# Swap by swap: a minibinder against ZapA

The starting design is a 78-residue minibinder that lays its first and third helices against a mostly helical face of its target, the cell division protein ZapA from Gammaproteobacteria. Every structure and outcome here is a computer prediction, and none comes from a lab measurement.

Target sequence: MFEVKIILGENSYPLKISSKIVSDAQDYFNKLDADMNKGWKMSKSWVDNPNQVQRCQIVADRLFTSVHLGKKETAILMAAYILNQMPDVKTIDIDTTGNMEDTIFLKE

Starting binder: NNESDWERADRALRKALKKAKVFIKKTEGKKFTMKLIDDAVAKAMAEANGDPEDVFAAKALKRNLIVLKELQEADDQQ

Backbone model:
């Protein structure tokens, strides 16, 4: 069981993520990674091979959209990707201003 | 039962991921299309046979396969 806090501007969302989600989603995560391996346009700049932090920022932008649209299943899956990459993260402070590179992952 | 909407979403997602694994294996090396996704979701809906939990899982499957398609398309648009 993972517990993480999602910060979206002035709102905060505590999530509980089942370890079973992370274990069952490995093929899904591998597909996400395969797509990002081709390079990614992060807000304003192209990144040829995003590093772990950058991939989590890309996914966190999708997490933001999912919460905004009320798509809780997608939000859980995006958060599970981040926790699979960074299991010690306790807070994801997601940028809401169009600069996904400003998203911060906190261990507290 | 006082289960939160998030706990229900977690359960539905876990069911959906089992089917997503099959879909990803079958479509390895191919671009995801809405037809492939719709076919997989239609099969999941048929298997649900009106069970509310399995219907929610089929909807979760659709949403998360569309995320993969949208991310693949974003990569194609640079």
């Amino acid at each position: 069981m993972f517990e993480v806090k999602i910060i979206l501007g002035e709102n905060s969302y505590p999530l509980k993520i089942s370890s079973k989600i992370v274990s069952d989603a490995q093929d899904y995560f591998n597909k996400l990674d395969a797509d990002m391996n081709k390079g990614w346009k992060m807000s304003k700049s192209w990144v040829d091979n995003p590093n772990q932090v950058q991939r989590c920022q890309i996914v966190a932008d999708r997490l933001f959209t999912s919460v905004h649209l009320g798509k809780k299943e997608t939000a859980i899956l995006m958060a599970a990707y981040i926790l699979n990459q960074m299991p010690d993260v306790k807070t994801i402070d997601i940028d809401t201003t169009g600069n996904m590179e400003d998203t911060i992952f906190l261990k507290e | 039962n006082n289960e939160s909407d998030w706990e229900r979403a977690d359960r539905a997602l876990r069911k959906a991921l089992k089917k997503a694994k099959v879909f990803i294996k079958k479509t390895e090396g191919k671009k995801f299309t809405m037809k492939l996704i719709d076919d997989a979701v239609a099969k999941a809906m048929a298997e649900a046979n009106g069970d509310p939990e399995d219907v929610f899982a089929a909807k979760a499957l659709k949403r998360n396969l569309i995320v993969l398609k949208e991310l693949q398309e974003a990569d194609d648009q640079q």

On the binder's first helix, Trp6, Leu13 and Leu17 cover a hydrophobic stretch that includes the target's Ile21, Ile76 and Leu77. On its third, Asn64, Leu68 and Leu71 run from ZapA's Tyr28 to Trp40. Salt bridges reach the target's Asp27, Arg62 and Glu73. Each mutant is built on and compared with the best design so far, which we call the template.

## 1. L13N and A60T

The binder's Leu13 rests on the target's Ile21, Ile76 and Leu77, while Ala60, on the third helix, meets ZapA's Glu73. It would seem that L13N with A60T leaves predicted affinity far lower. No reliable bound arrangement emerges. Putting a polar amide on a greasy patch is a plausible cause, though the two swaps cannot be separated.

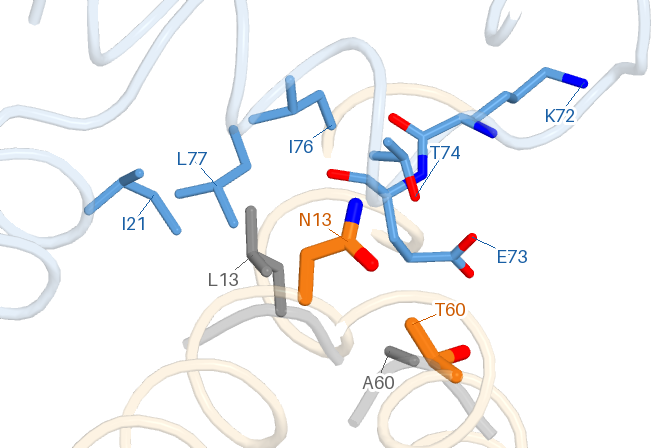
L13N and A60T laid onto the template's pose near the target's Ile21, Glu73, Ile76 and Leu77, with old side chains gray, new ones orange and target residues blue. Only one of the repeated predictions is pictured each time, with dashes for its possible hydrogen bonds; a bond that most other predictions lack is treated as absent in the text.

## 2. L71F

Leu71, late in the binder's third helix, touches the target's Trp40. The L71F mutant's computed affinity rises far above the template's. Phenylalanine keeps that contact and also reaches ZapA's Leu32, Met36, Ile58 and Arg62. The larger ring appears to fill a mostly hydrophobic pocket that leucine only skims. This mutant becomes the template.

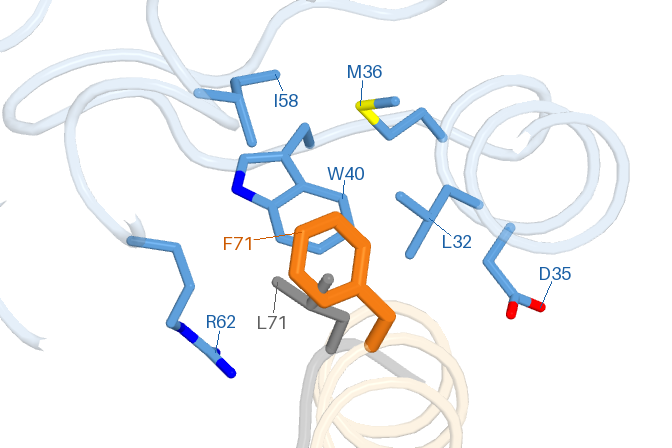
L71F among the target's Leu32, Met36, Trp40, Ile58 and Arg62.

## 3. L13D and L68D

Aspartate replaces two binder leucines: Leu13, on the target's Ile21 patch, and Leu68, against its Tyr28, Lys31 and Leu32. Modelled binding deteriorates sharply, and the binder can no longer be placed with confidence. Burying charges against nonpolar surfaces is usually costly, so either swap could be responsible.

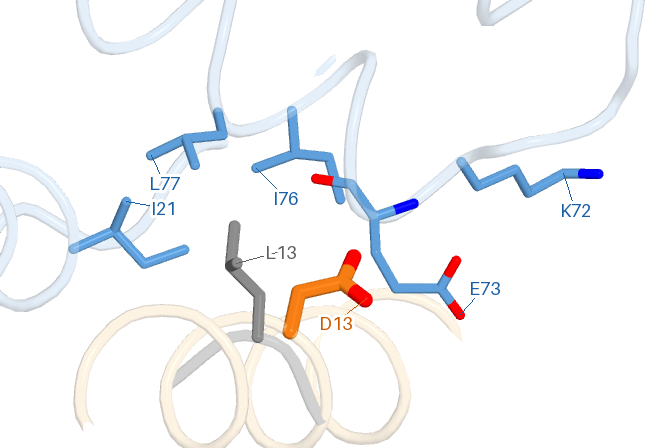
L13D laid onto the template's pose beside the target's Ile21, Ile76 and Leu77.

## 4. L13V and F71H

Here the binder's Leu13 becomes valine on the same patch, and Phe71 becomes histidine in the pocket beside ZapA's Trp40. The pair seems to leave predicted affinity lower.

Val13 touches the target's Ile21, Glu73 and Leu77 but misses Ile76. His71 hydrogen-bonds to the backbone of ZapA's Leu32 and meets Asp35, while losing Ile58 and Arg62. Both swaps give up hydrophobic contact, which the new bond may not repay.

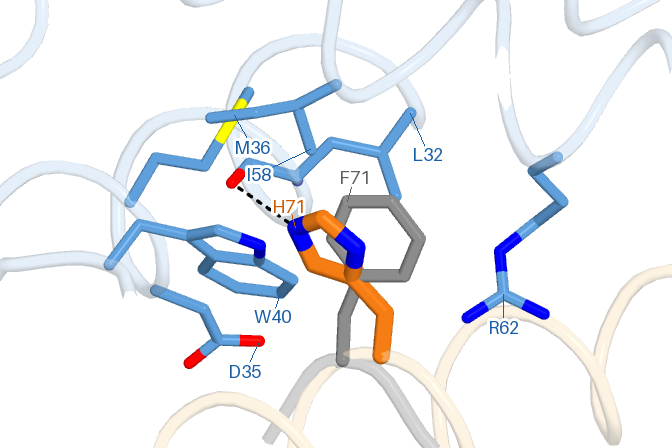
F71H among the target's Leu32, Asp35, Met36, Trp40 and Ile58.

## 5. L68Y

The binder's Leu68 sits among the target's Tyr28, Lys31 and Leu32. The L68Y mutant's expected affinity sinks far below the template's. There is no trustworthy complex to inspect, but this swap acts alone, so position 68 clearly matters to the prediction. Tyrosine's long, rigid ring and hydroxyl probably do not fit where leucine does.

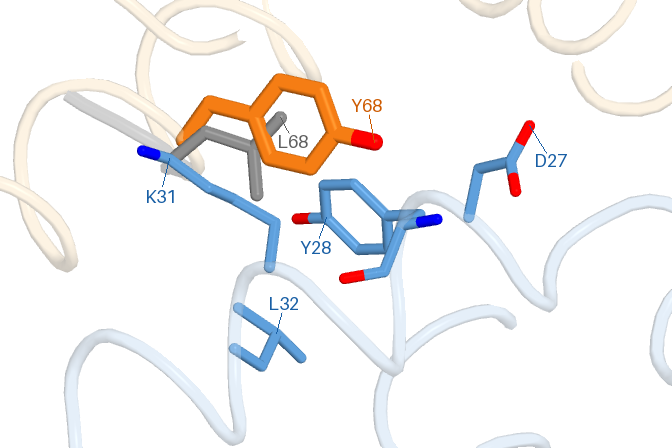
L68Y beside the target's Asp27, Tyr28, Lys31 and Leu32.

## 6. L13G and A60T

Glycine takes the place of the binder's Leu13 over ZapA's Ile21, Ile76 and Leu77, and threonine replaces Ala60 beside ZapA's Glu73. Predicted binding deteriorates greatly, with no convincing docked structure. Glycine offers the patch no side chain and tends to loosen helices, although A60T may share the blame.

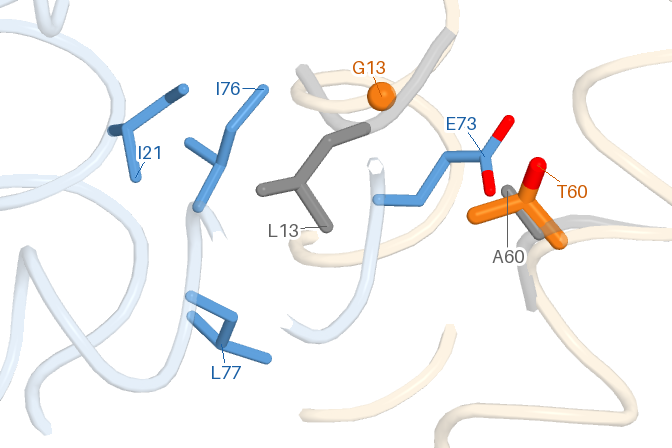
L13G and A60T laid onto the template's pose near the target's Ile21, Glu73, Ile76 and Leu77.

## 7. F32I and F56R

Phe32, in a binder loop, leans on the target's Lys31, and Phe56, on the third helix, only grazes ZapA's Glu73. It would seem that F32I with F56R leaves computed affinity higher.

Ile32 hardly reaches the target's Lys31, but Arg56 forms a salt bridge with its Glu73. Elsewhere, the binder's Asp5 gains a bridge to ZapA's Lys72, and Phe71 slips off ZapA's Arg62. Better charge pairing is a likely explanation, though neither swap is tested alone. Both are carried into the new template.

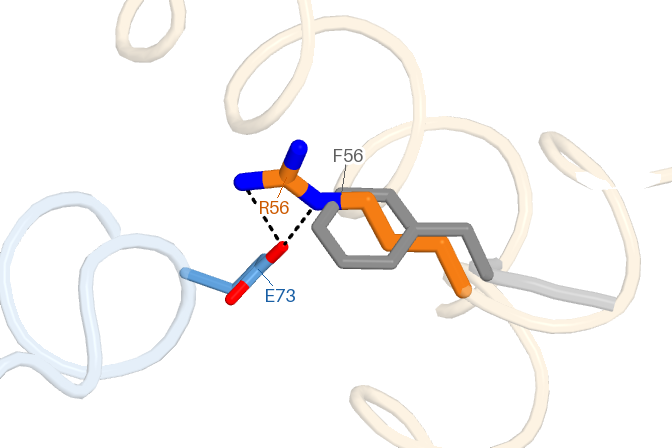
F56R beside the target's Glu73.

## 8. A60K

The binder's Ala60 lies against that same target glutamate. The A60K mutant's modelled affinity probably sinks below the template's.

Lys60 does form a salt bridge with ZapA's Glu73, but the binder's first helix loses contacts with the target's Ser18, Lys72 and Ala75. The glutamate already has the binder's Arg56 and Arg63 as partners, so another charge may add little while its bulk crowds a spot suited to alanine.

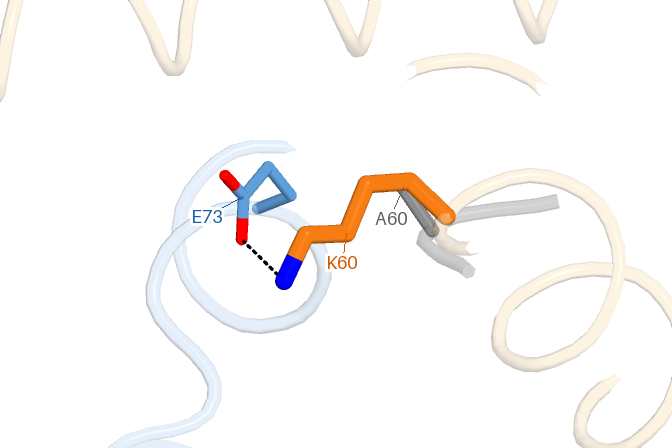
A60K beside the target's Glu73.

## 9. D5E and D10E

Two aspartates on the binder's first helix grow into glutamates. Asp5 pairs with the target's Lys72, and Asp10 hydrogen-bonds to its Ser18. Predicted binding remains comparable. Glu5 still touches that lysine without the salt bridge, and Glu10 keeps a bond to the serine's backbone, suggesting some latitude in side-chain length. The template stays, as it does after any tie.

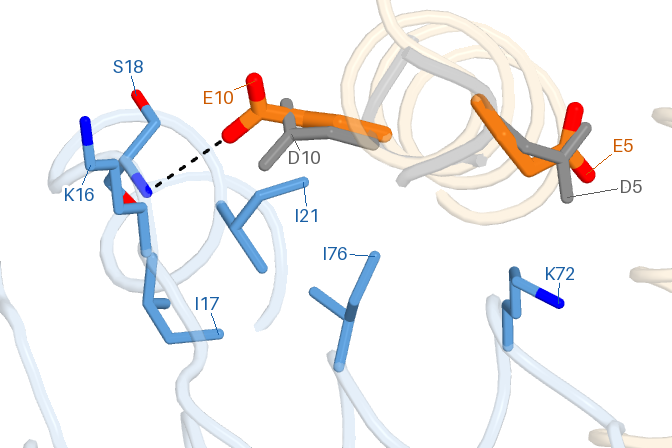
D10E and D5E near the target's Ser18, Ile21 and Lys72.

## 10. R14L and N64F

The binder's Arg14 lies along ZapA's Lys20 and Ile21. Its Asn64 touches the target's Tyr28 and Leu77 and hydrogen-bonds to Thr74. R14L with N64F appears to leave computed affinity where it was.

Leu14 adds contact with ZapA's Asp24. Phe64 gives up the bond to ZapA's Thr74 but reaches its Glu73, and the binder's Arg63 now bonds to that threonine. Gains and losses may simply cancel.

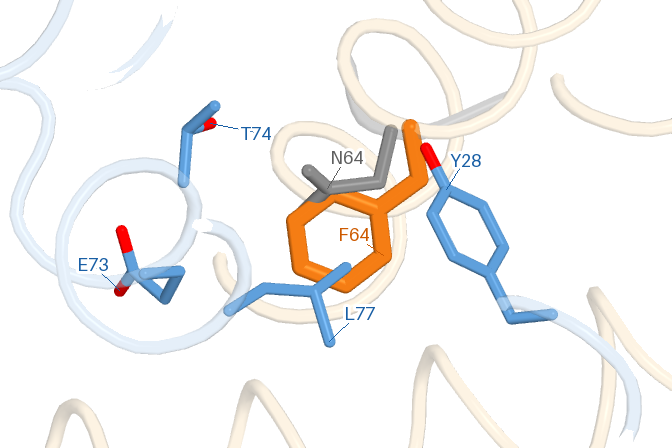
N64F among the target's Tyr28, Glu73, Thr74 and Leu77.

## 11. I24M

Ile24, late in the binder's first helix, contacts the target's Asp27 and Tyr28. The I24M mutant's predicted affinity probably stays level with the template's. Methionine touches the same residues, so one nonpolar side chain seems to stand in for the other.

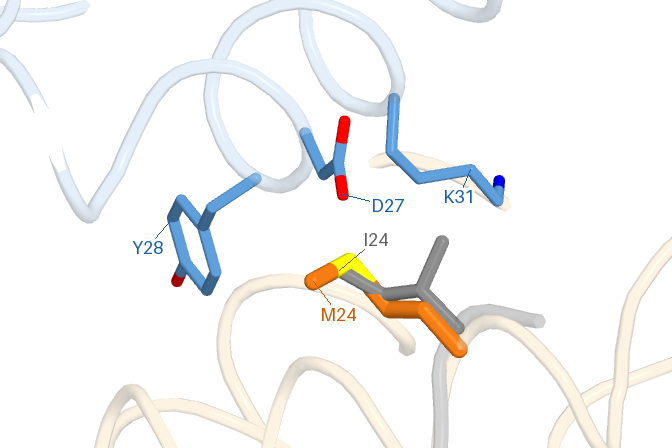
I24M near the target's Asp27, Tyr28 and Lys31.

## 12. D10R and N64L

These swaps change the binder's Asp10 and Asn64, hydrogen-bond partners of the target's Ser18 and Thr74 respectively. Modelled binding remains comparable.

Arg10 bonds to the backbone of ZapA's Lys16 instead. Leu64 loses the target's Thr74 but keeps its Tyr28 and Leu77. The hydrogen bond to that tyrosine comes from the binder's backbone, which may explain why position 64 accepts different side chains.

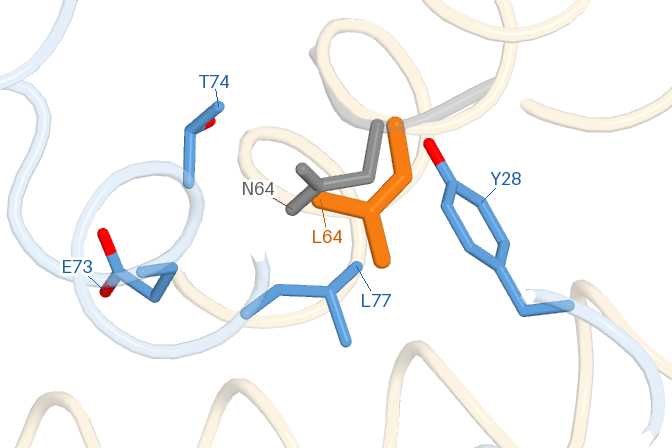
N64L among the target's Tyr28, Glu73, Thr74 and Leu77.

## 13. L13F and Q72I

The binder's Leu13 now contacts the target's Ile21, Glu73, Ile76 and Leu77, while Gln72, on the third helix, meets ZapA's Asp35. It would seem that L13F with Q72I leaves expected affinity far lower. The prediction settles on no dependable binding mode. Phenylalanine is hydrophobic but may be too bulky here, and an effect of Q72I cannot be excluded.

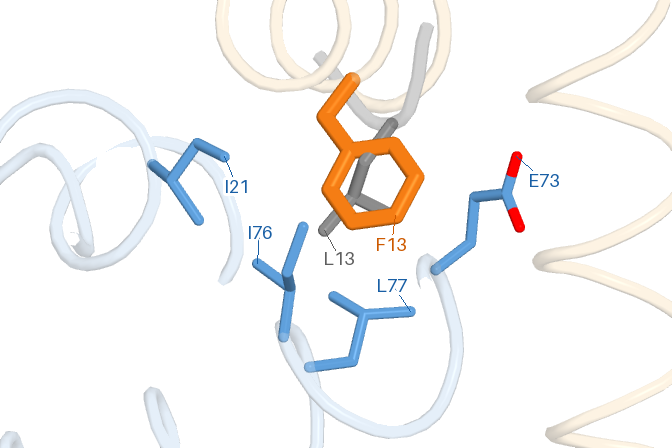
L13F among the target's Ile21, Glu73, Ile76 and Leu77.

## 14. D5Y

Asp5, near the start of the binder, makes a salt bridge with the target's Lys72. The D5Y mutant's computed affinity probably falls below the template's.

Tyr5 only brushes the lysine, and the binder's Trp6, Ala9 and Asp10 also give up contacts. The mutant with glutamate here lost the bridge without a penalty, so keeping a negative charge near the lysine may matter more than the exact pairing.

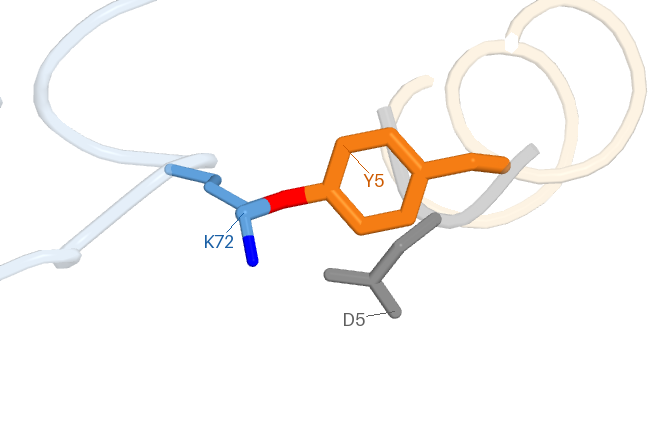
D5Y beside the target's Lys72.

## 15. D10E and N64L

Two earlier swaps are combined at the binder's Asp10 and Asn64, which bond to ZapA's Ser18 and Thr74. Predicted binding holds about steady. Glu10 touches only the target's Ile21, and Leu64 stays on its Tyr28 and Leu77. The lost hydrogen bonds look dispensable, though a new salt bridge from the binder's Lys21 to the target's Asp27 may compensate.

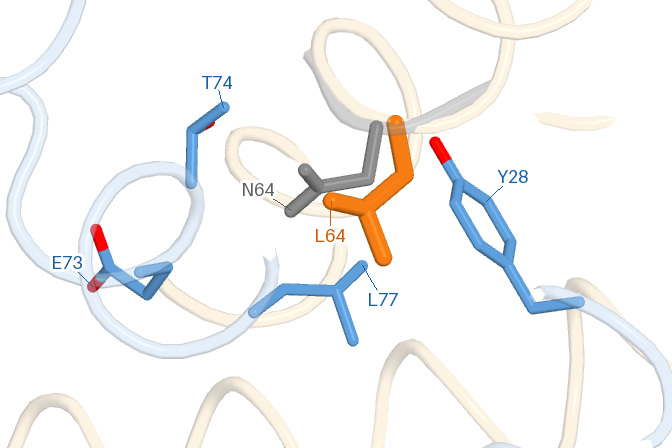
N64L near the target's Tyr28, Thr74 and Leu77.

## 16. D10Q and R14Y

The binder's Asp10 and Arg14 sit a helical turn apart, over the target's Ser18, Lys20 and Ile21. D10Q with R14Y seems to leave modelled affinity about where it was. Gln10 bonds to the backbones of ZapA's Lys16 and Ser18, and Tyr14 bonds to its Asp24. Such bonds may earn little because they replace similar ones to water.

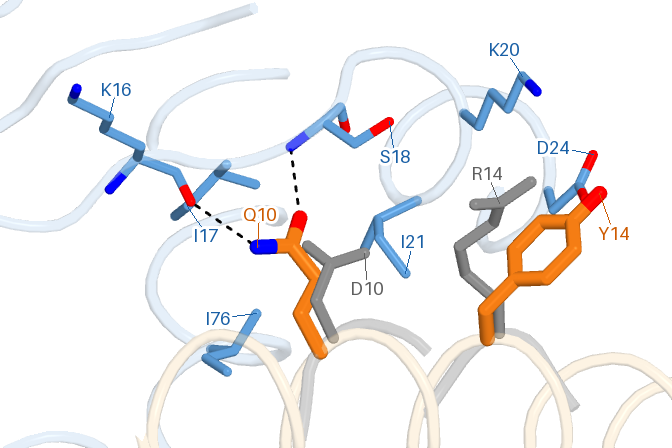
D10Q and R14Y near the target's Lys16, Ser18, Lys20, Ile21 and Asp24.

## 17. L17R and Q78F

The binder's Leu17 nestles among the target's Ile21, Asp24, Ala25 and Leu77, and its terminal Gln78 touches ZapA's Trp46. With L17R and Q78F, predicted affinity sinks far below the template's, and the binder's placement becomes uncertain. A long, charged arginine in a largely hydrophobic site is the likelier culprit, but the swaps are only seen together.

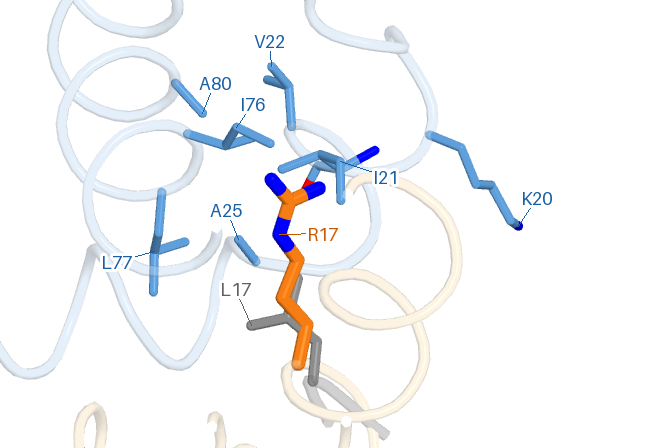
L17R laid onto the template's pose near the target's Ile21, Ala25, Ile76 and Leu77.

## 18. W6Y

Trp6, on the binder's first helix, covers the target's Leu15, Lys72, Ala75 and Ile76. Computed binding after W6Y remains comparable. Tyrosine instead touches ZapA's Met1 and Lys16 and bonds to the backbone of its Ser18, apparently trading one set of contacts for another of similar worth.

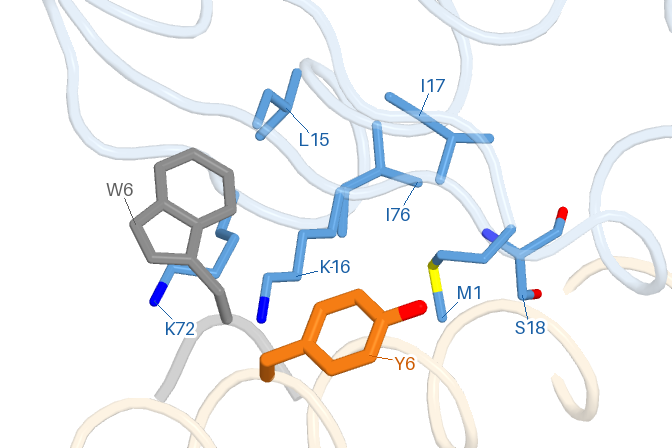
W6Y near the target's Met1, Leu15, Lys16, Ser18, Lys72 and Ile76.

## 19. A74M

Ala74, near the end of the binder's third helix, touches the target's Trp40. The A74M mutant's expected affinity probably stays level with the template's. Methionine meets the same tryptophan and finds no new partner, so its extra length seems to go unused.

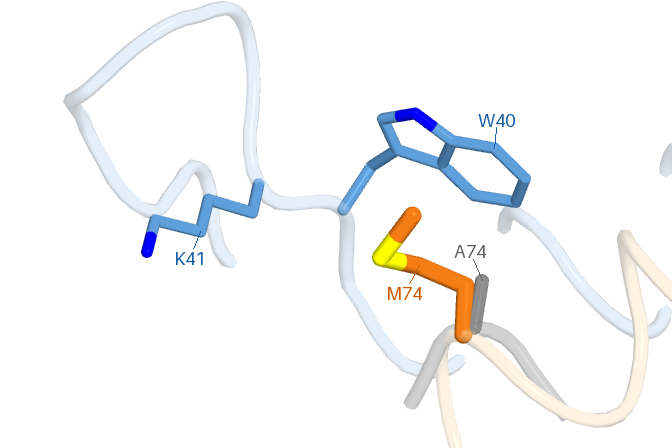
A74M beside the target's Trp40 and Lys41.

## What ZapA wants from a binder

The best design is mutant 7, which carries F32I, F56R and L71F and is predicted to bind far better than the start, with a confidently modelled interface.

Final binder: NNESDWERADRALRKALKKAKVFIKKTEGKKITMKLIDDAVAKAMAEANGDPEDVRAAKALKRNLIVLKEFQEADDQQ

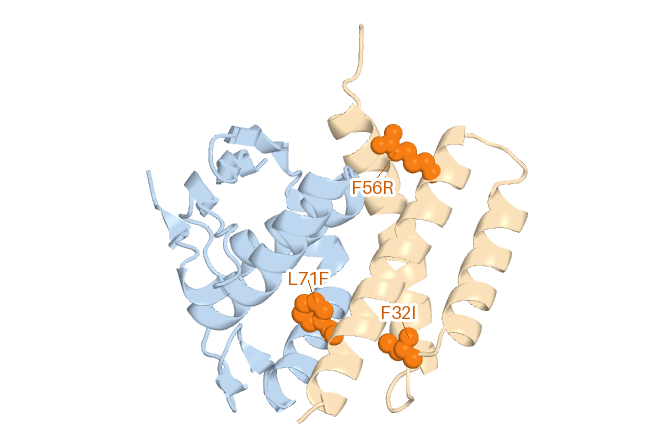
The final complex, with ZapA pale blue, the binder pale orange and the side chains changed by F32I, F56R and L71F as orange spheres.

The predictions favor hydrophobic side chains sized to their sites. The clearest gain is phenylalanine at binder position 71, in the pocket formed by the target's Leu32, Met36, Trp40 and Ile58. Leucine is preferred at binder positions 13, 17 and 68. Every mutant that alters one of them fares worse, although only position 68 is tested alone. Charged, polar or bulkier replacements are best avoided in this core, as is shrinking Leu13.

Around the core, the predictions favor complementary charges: an acid at binder position 5 near ZapA's Lys72, and arginine at 56 (seen only with F32I) facing ZapA's Glu73. Binder position 60 seems best left as alanine, even though lysine makes a salt bridge there. Binder positions 6, 10, 14, 24, 64 and 74 tolerate the swaps tried, but extra hydrogen bonds or bulk at those sites bring no predicted gain.